Mutating a nanobody against a bacterial DUF4242 domain-containing protein

The target, a bacterial DUF4242 domain-containing protein: MPRYLIERNIPGASKLTSEDLCNISAKSNQVVAGLDRPYTWITSYVAGDKIYCVHEADSAETVYRHAREGGFPADLVSEIASEFGPQTARQTARV

The starting nanobody, numbered sequentially rather than by an antibody scheme: QVKLEESGGGLVQAGGSLRLSCAASGSISFITRMGWFRQAPGKEREFVADIFYTEGTIYYADSVKGRFTIYRDNYKNTVYLQMNSLKPEDTAVYYCNAISLKGYKDYWGQGTQVTVSS

All structures and outcomes here were computed, so each call rests on a prediction rather than an assay.

1. Relative to the starting design, R33Y in CDR1 with I99L and Y104A in CDR3 was predicted to strongly disfavor complex formation. Originally, the binder's Arg33 hydrogen bonded to the backbone of target Arg68, and its Ile99 rested on target Gly71. Binder Tyr104 lay against the target's Asn23, Ile24, Lys27 and Phe72 and hydrogen bonded to the Gly70 backbone. The mutant could not be placed reliably on the target. Alanine could hardly have covered the same surface as tyrosine, but the three mutations were not separated, and the starting design remained the parent sequence.

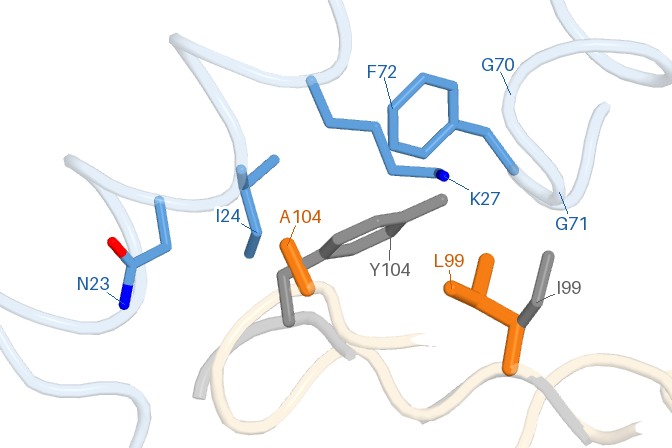
Y104A and I99L near target Asn23, Ile24, Lys27, Gly71 and Phe72, with old side chains in gray, new ones in orange and target residues in blue. These views use one predicted model apiece and draw its polar contacts as dashes; the text follows the consensus of the predictions, so the two can differ.

2. This design carried F30D in CDR1, and the predicted call was greatly reduced binding. Binder Phe30 had packed against target Ile10, Gly12 and Leu16, whereas the aspartate version had no dependable binding position. That patch is nonpolar, so a short, charged side chain probably gave up hydrophobic contact and found nothing to repay the cost of shedding its water.

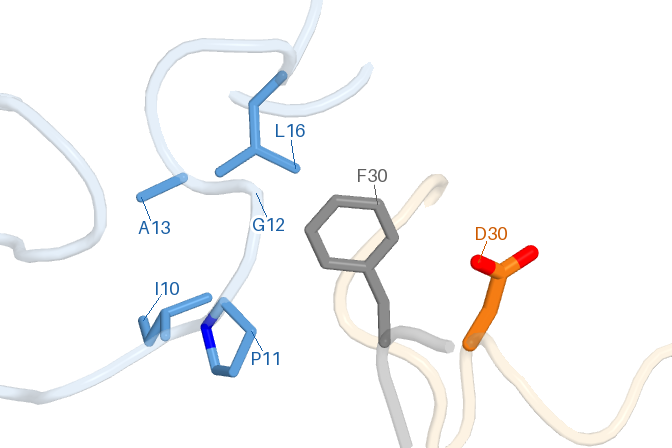
F30D beside target Ile10, Pro11, Gly12, Ala13 and Leu16.

3. Against the parent sequence, T32I in CDR1 was predicted to make a far poorer binder. The threonine had touched target Pro73 and hydrogen bonded to the backbone of target Gly71. With isoleucine, no convincing complex emerged. Both residues are beta-branched, but isoleucine is larger and lacks the hydroxyl, which suggested that this spot against the target's loop needed something small and polar.

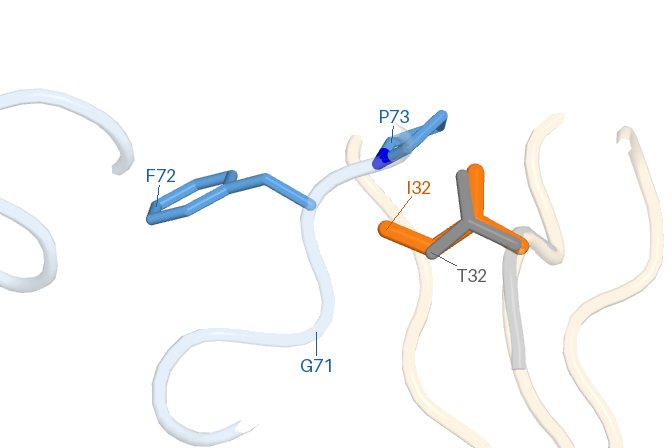
T32I beside target Gly71, Phe72 and Pro73.

4. With F30I and T32L swapped into CDR1 and T54F into CDR2, the nanobody ended up a much weaker binder in the prediction. The mutations removed the ring lying on target Ile10, Gly12 and Leu16, and the threonine bonded to target Gly71. They also added bulk where binder Thr54 had only grazed target Asn9, Pro11, Pro73 and Asp75. The resulting arrangement was too uncertain to interpret, and any of the three could have contributed.

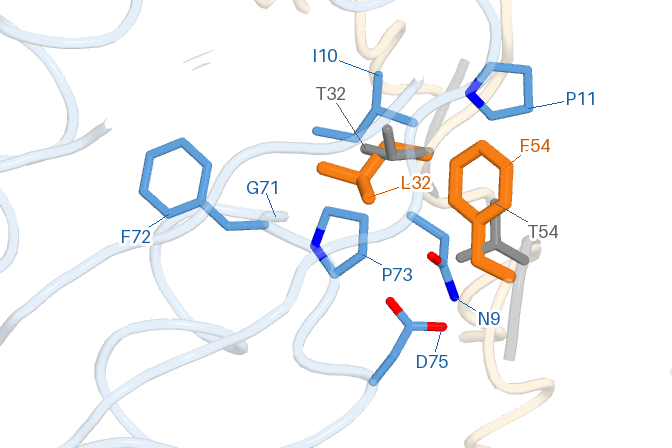
T54F and T32L, overlaid on the parent sequence's pose, near target Asn9, Pro11, Gly71, Pro73 and Asp75.

5. The model said that L101Q in CDR3 weakened the interface. Binder Leu101 had sat against target Ile10, Ile24 and Phe72, a hydrophobic cluster drawn from a helix and two loops. The glutamine design gave no trustworthy contacts to compare. Glutamine is roughly similar in size, so the likely problem was bringing a polar amide into greasy surroundings.

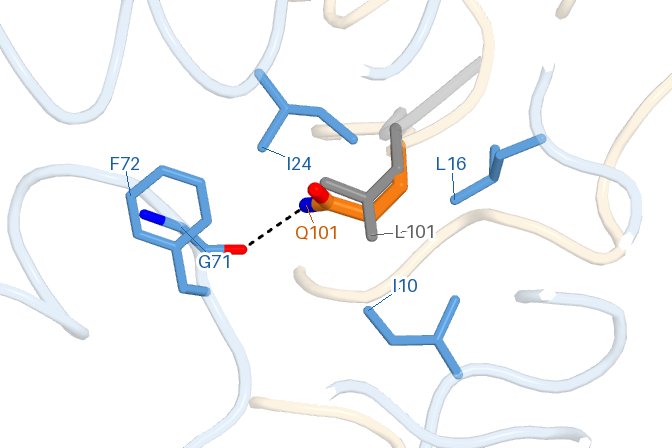
L101Q among target Ile10, Leu16, Ile24 and Phe72.

6. Compared with the parent sequence, R33G in CDR1 was predicted to disfavor complex formation heavily. The arginine had hydrogen bonded to the backbone of target Arg68, and without it the nanobody found no well-defined position. Glycine has no side chain to reach across the interface, and it may also have loosened the binder's loop.

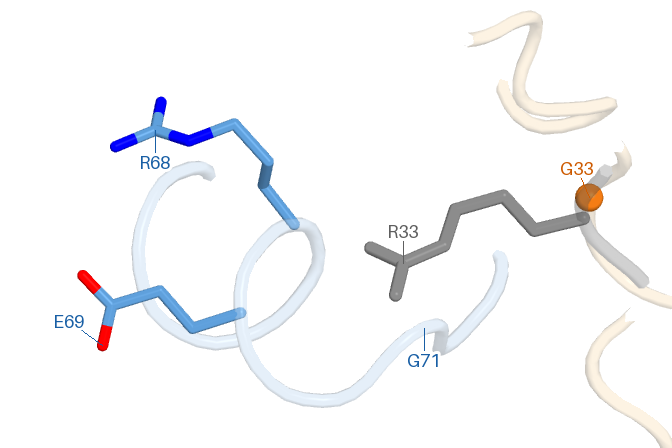
R33G opposite target Arg68, Glu69 and Gly71.

7. Next came L101W in CDR3, for which the prediction was sharply reduced binding. Leucine had fitted against target Ile10, Ile24 and Phe72, while the tryptophan design could not be docked with any certainty. The indole was probably too large for the space, so hydrophobic character alone did not appear to be enough.

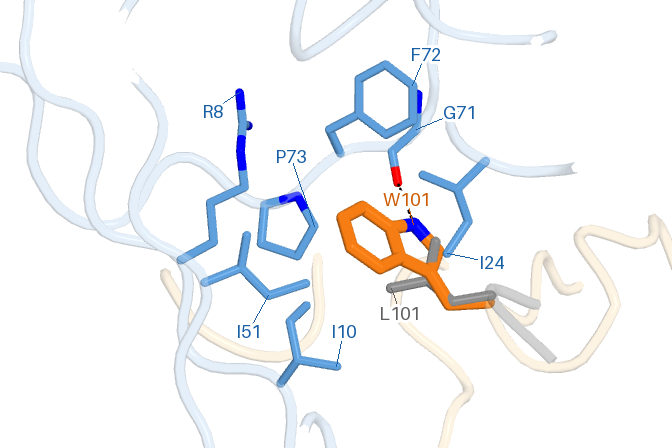
L101W with nearby target residues, including Ile10, Ile24, Ile51 and Phe72.

8. Against the parent sequence, F52Y and Y53W in CDR2 with K102R in CDR3 were predicted to make a far better binder. Binder Phe52 had contacted target Arg68, Gly71 and Phe72, and the tyrosine lay on Arg68 and Pro73. Binder Arg102 kept the lysine's packing and salt bridge with target Asp20 and added a hydrogen bond to the backbone of target Lys15, plausibly because a guanidinium group can donate in several directions. Neither residue at binder position 53 made a lasting target contact.

Elsewhere, packing was lost between binder Phe47 and target Arg68, binder Glu55 and target Pro73, and binder Tyr104 and target Ile24. The binder's Arg33 also came close to the like charge of target Arg68. No single mutation could be credited with the net gain, and all three were carried forward as the new parent sequence.

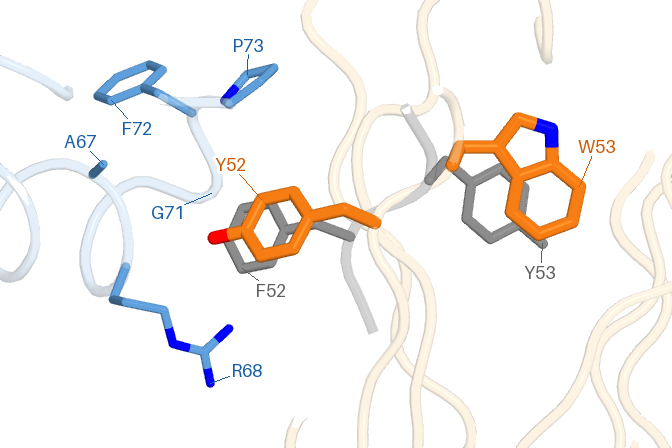
F52Y and Y53W with target Ala67, Arg68, Gly71, Phe72 and Pro73.

9. Swapping Y59D into CDR2 left a much weaker predicted binder than the new parent sequence. The tyrosine had packed against target Arg68. Aspartate still touched that arginine and even formed a salt bridge with it, so the contacts alone did not explain the drop. Possibly a broad ring suited the arginine better than another carboxylate, given that binder Asp50 already supplied a counter-charge.

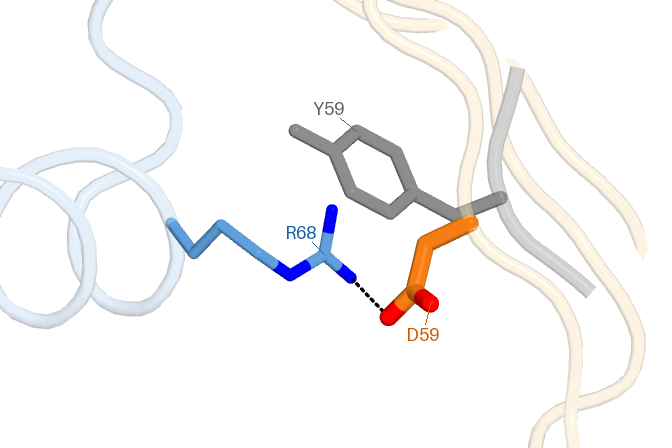
Y59D beside target Arg68.

10. According to the model, D106E in CDR3 strengthened the interface. Neither the aspartate nor the glutamate held a steady contact with the target, but other binder residues shifted. Tyr52 gained packing on target Phe72, Gly103 gained a backbone hydrogen bond to target Asn23, and Tyr104 regained target Ile24, while Arg102 lost its bond to the backbone of target Lys15. The benefit was presumably indirect, perhaps through the way CDR3 settled. This design became the parent sequence.

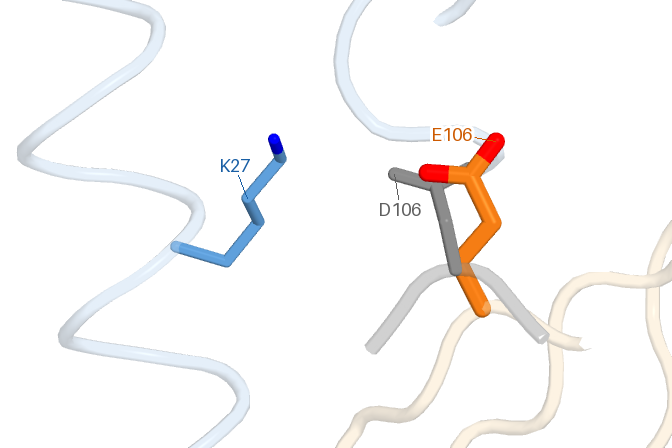
D106E shown with target Lys27.

11. Relative to that updated parent sequence, L101V in CDR3 was predicted to strongly disfavor complex formation. Valine kept the leucine's contacts with target Ile10 and Ile24 but no longer reached Phe72. CDR2 also rearranged: binder Tyr52 traded target Pro73 for Gly71 and a hydrogen bond to the Arg68 backbone, binder Thr54 bonded to target Asp75, and binder Glu55 lost its bond to target Asn9. The shorter side chain probably left the hydrophobic cluster underfilled.

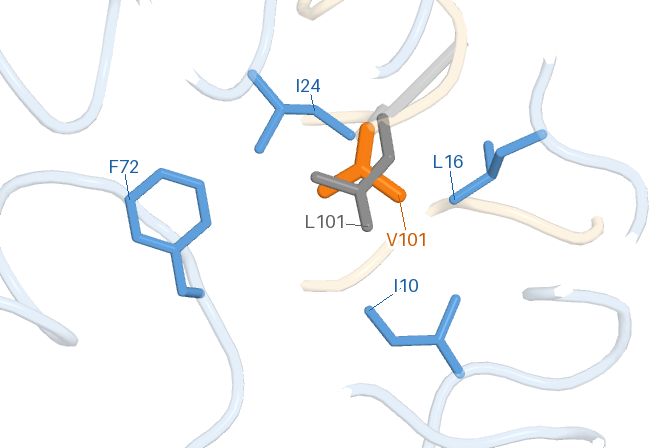
L101V among target Ile10, Leu16, Ile24 and Phe72.

12. This design introduced R33W in CDR1, and the predicted call was much reduced binding. The binder's arginine had hydrogen bonded to the backbone of target Arg68 despite lying near its positive charge. Tryptophan removed that like-charge pairing but yielded no credible complex. With glycine also faring badly here, arginine's flexible reach and hydrogen bonding seemed to outweigh any repulsion.

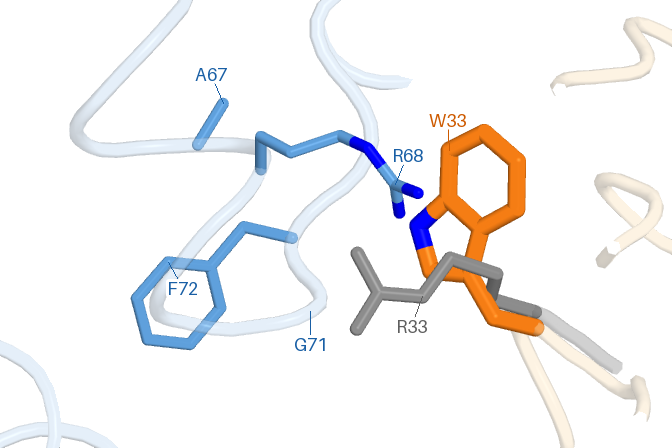
R33W opposite target Ala67, Arg68, Gly71 and Phe72.

13. Set against the parent sequence, G103D in CDR3 was expected to give a far poorer binder. The glycine's backbone had hydrogen bonded to target Asp20 and Asn23. Aspartate kept only the Asp20 bond and put a negative charge beside target Glu19 and Asp20, making repulsion a likely cause. The binder also lost contacts from its Tyr52, Glu55 and Ile99 to target Phe72, Asn9 and Gly71, respectively, although its Thr54 gained a bond to the backbone of target Asn9.

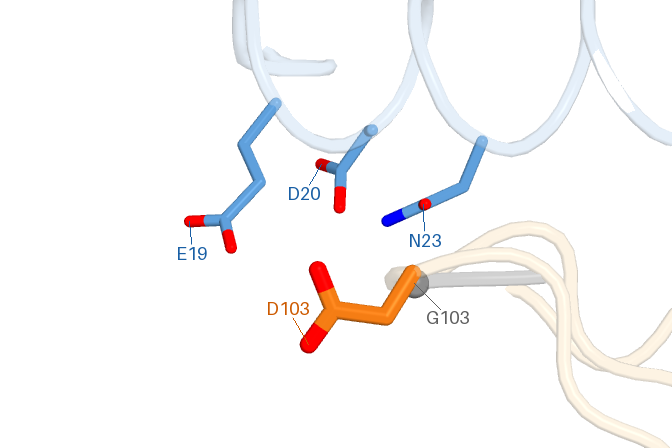
G103D beside target Glu19, Asp20 and Asn23.

14. With F30N, Y59W and R102Y swapped in, one in each CDR, the design ended up a much weaker binder in the model. In the parent sequence, Phe30 covered target Ile10, Gly12, Lys15 and Leu16, Tyr59 lay on target Arg68, and Arg102 formed a salt bridge with target Asp20. The mutant's placement was unresolved. Losing either the hydrophobic cover or the charge pair could have mattered, as could the larger ring at position 59.

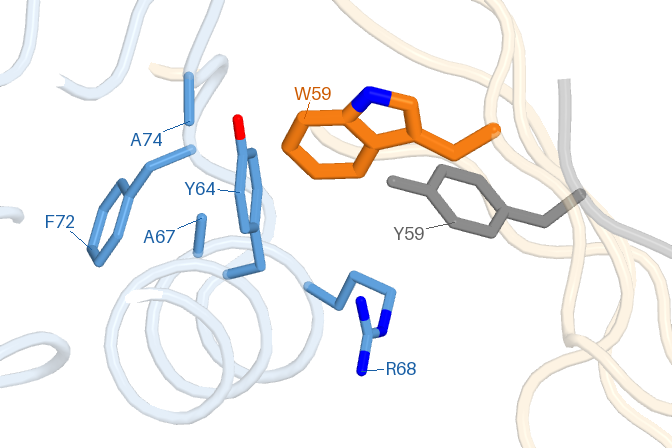
Y59W near target Tyr64, Ala67, Arg68, Phe72 and Ala74.

15. The model said that R33L, Y59D and Y104H, again one per CDR, greatly weakened the interface. Binder Leu33 touched target Gly71 in place of the arginine's bond to the Arg68 backbone, and binder Asp59 kept contact with target Arg68 while adding a salt bridge. Binder His104 retained the tyrosine's contacts with target Asn23, Ile24, Lys27 and Phe72 and its bond to the Gly70 backbone, losing only the packing on Gly70. Binder Tyr52 gained a bond to the backbone of target Phe72. Since Y59D alone had been very costly earlier, this design said little about histidine itself.

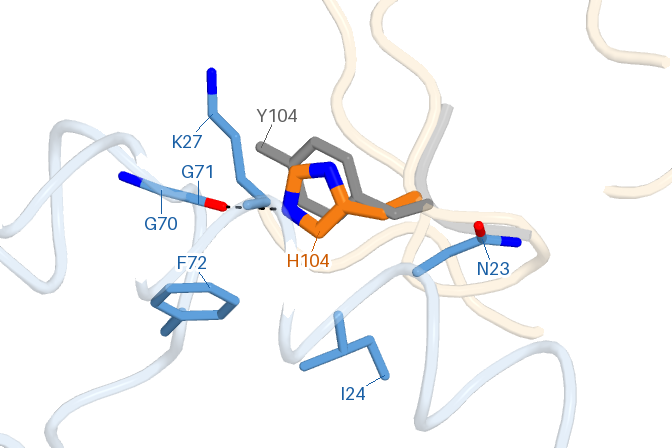
Y104H against target Asn23, Ile24, Lys27, Gly70 and Phe72.

16. Relative to the parent sequence, Y52L in CDR2 was computed to disfavor complex formation by a wide margin. The tyrosine had rested on target Phe72 and Pro73, whereas leucine touched only Gly71. Binder Glu55 lost its bond to target Asn9, binder Ile99 came off target Gly71, and binder Arg33 no longer lay near the charge of target Arg68. As phenylalanine had also been accommodated here, a flat aromatic face seemed to suit this target loop better than a branched aliphatic one.

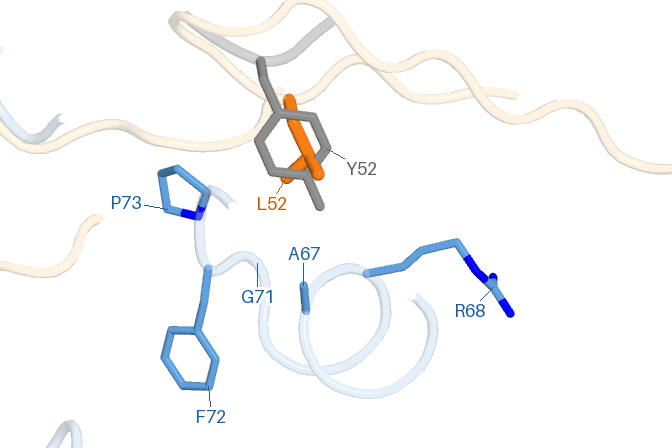
Y52L beside target Arg68, Gly71, Phe72 and Pro73.

17. Next came E55D in CDR2, and the predicted call was reduced binding. The glutamate had hydrogen bonded to target Asn9 and packed against target Asp75 despite their shared charge. Aspartate made neither contact but stayed near the charge of Asp75. Being one methylene shorter, it apparently kept the repulsion without the reach that had compensated for it.

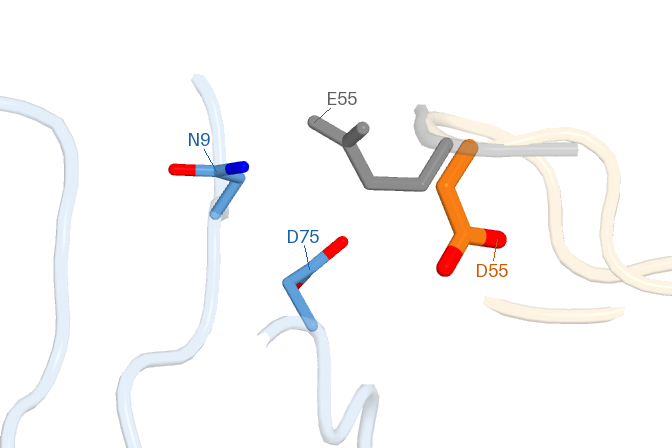
E55D near target Asn9 and Asp75.

18. Against the parent sequence, L101D in CDR3 was predicted to leave a far poorer binder. Leucine's packing on target Ile10, Ile24 and Phe72 gave way to a complex with no reliable geometry. Burying a carboxylate among those side chains would be expensive, which fitted the milder loss seen with neutral glutamine, although that comparison involved an earlier parent sequence.

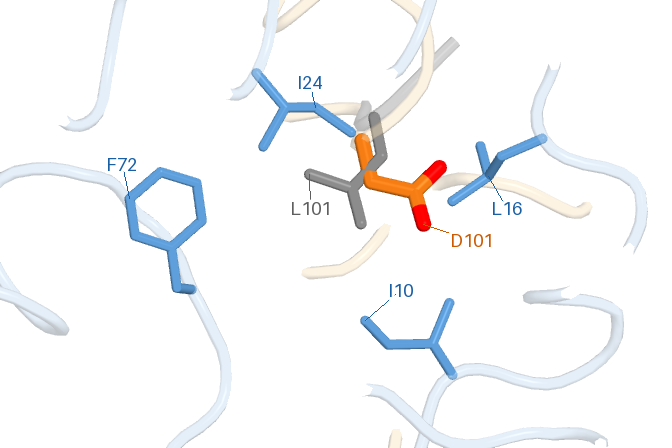
L101D, overlaid on the parent sequence's pose, among target Ile10, Leu16, Ile24 and Phe72.

19. Swapping in R33Y, Y59L and Y104L across the three CDRs gave a much weaker predicted binder. These mutations replaced the arginine and the tyrosine that engaged target Arg68, along with the tyrosine spanning target Asn23, Ile24, Lys27, Gly70 and Phe72. No clear binding mode emerged. Lost aromatic surface and hydrogen bonds were plausible causes, but their shares could not be separated, and the parent sequence was kept.

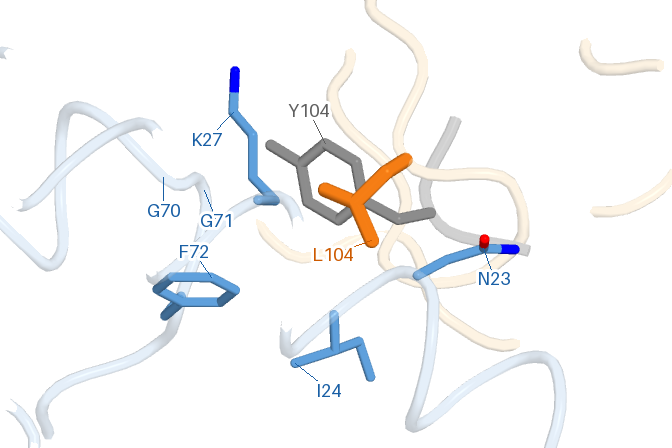
Y104L against target Asn23, Ile24, Lys27, Gly70 and Phe72.

The best overall was design 10, which carried F52Y, Y53W, K102R and D106E. Its interface was modelled with confidence, and it was predicted to bind far better than the starting nanobody.

Its sequence: QVKLEESGGGLVQAGGSLRLSCAASGSISFITRMGWFRQAPGKEREFVADIYWTEGTIYYADSVKGRFTIYRDNYKNTVYLQMNSLKPEDTAVYYCNAISLRGYKEYWGQGTQVTVSS

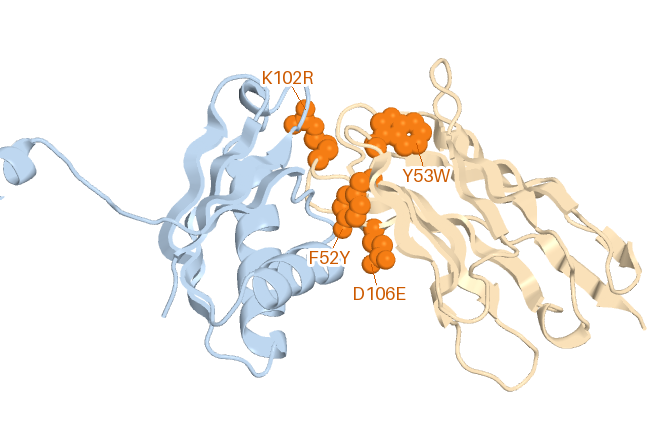
The whole final complex, with the target in pale blue, the binder in pale orange and the side chains changed by F52Y, Y53W, K102R and D106E as orange spheres.

The predictions favored a binder that covered this target's nonpolar surface with closely fitting side chains. Binder position 101 needed a medium-sized hydrophobe against target Ile10, Ile24 and Phe72, with leucine beating smaller, larger, polar and charged replacements. Aromatic rings were preferred at binder position 30 over target Ile10 and Leu16, at 52 on target Phe72 and Pro73, and at 59 against target Arg68. Binder Tyr104 also made broad contact, though it was never mutated alone.

Among the binder's polar residues, the predictions favored a small hydrogen bonding threonine at 32 and a long arginine at 33 for the target's Gly71 and Arg68 backbones, glutamate at 55 to reach target Asn9, and glycine at 103 against the target's helix. Binder Asp50 and Arg102 supplied salt bridges to target Arg68 and Asp20, though neither was tested in isolation, and glutamate at 106 helped without a steady contact of its own. The changes to avoid, by these predictions, were polar or charged groups on the hydrophobic patches, an acid beside target Glu19 and Asp20, and trading the ring on target Arg68 for an extra salt bridge.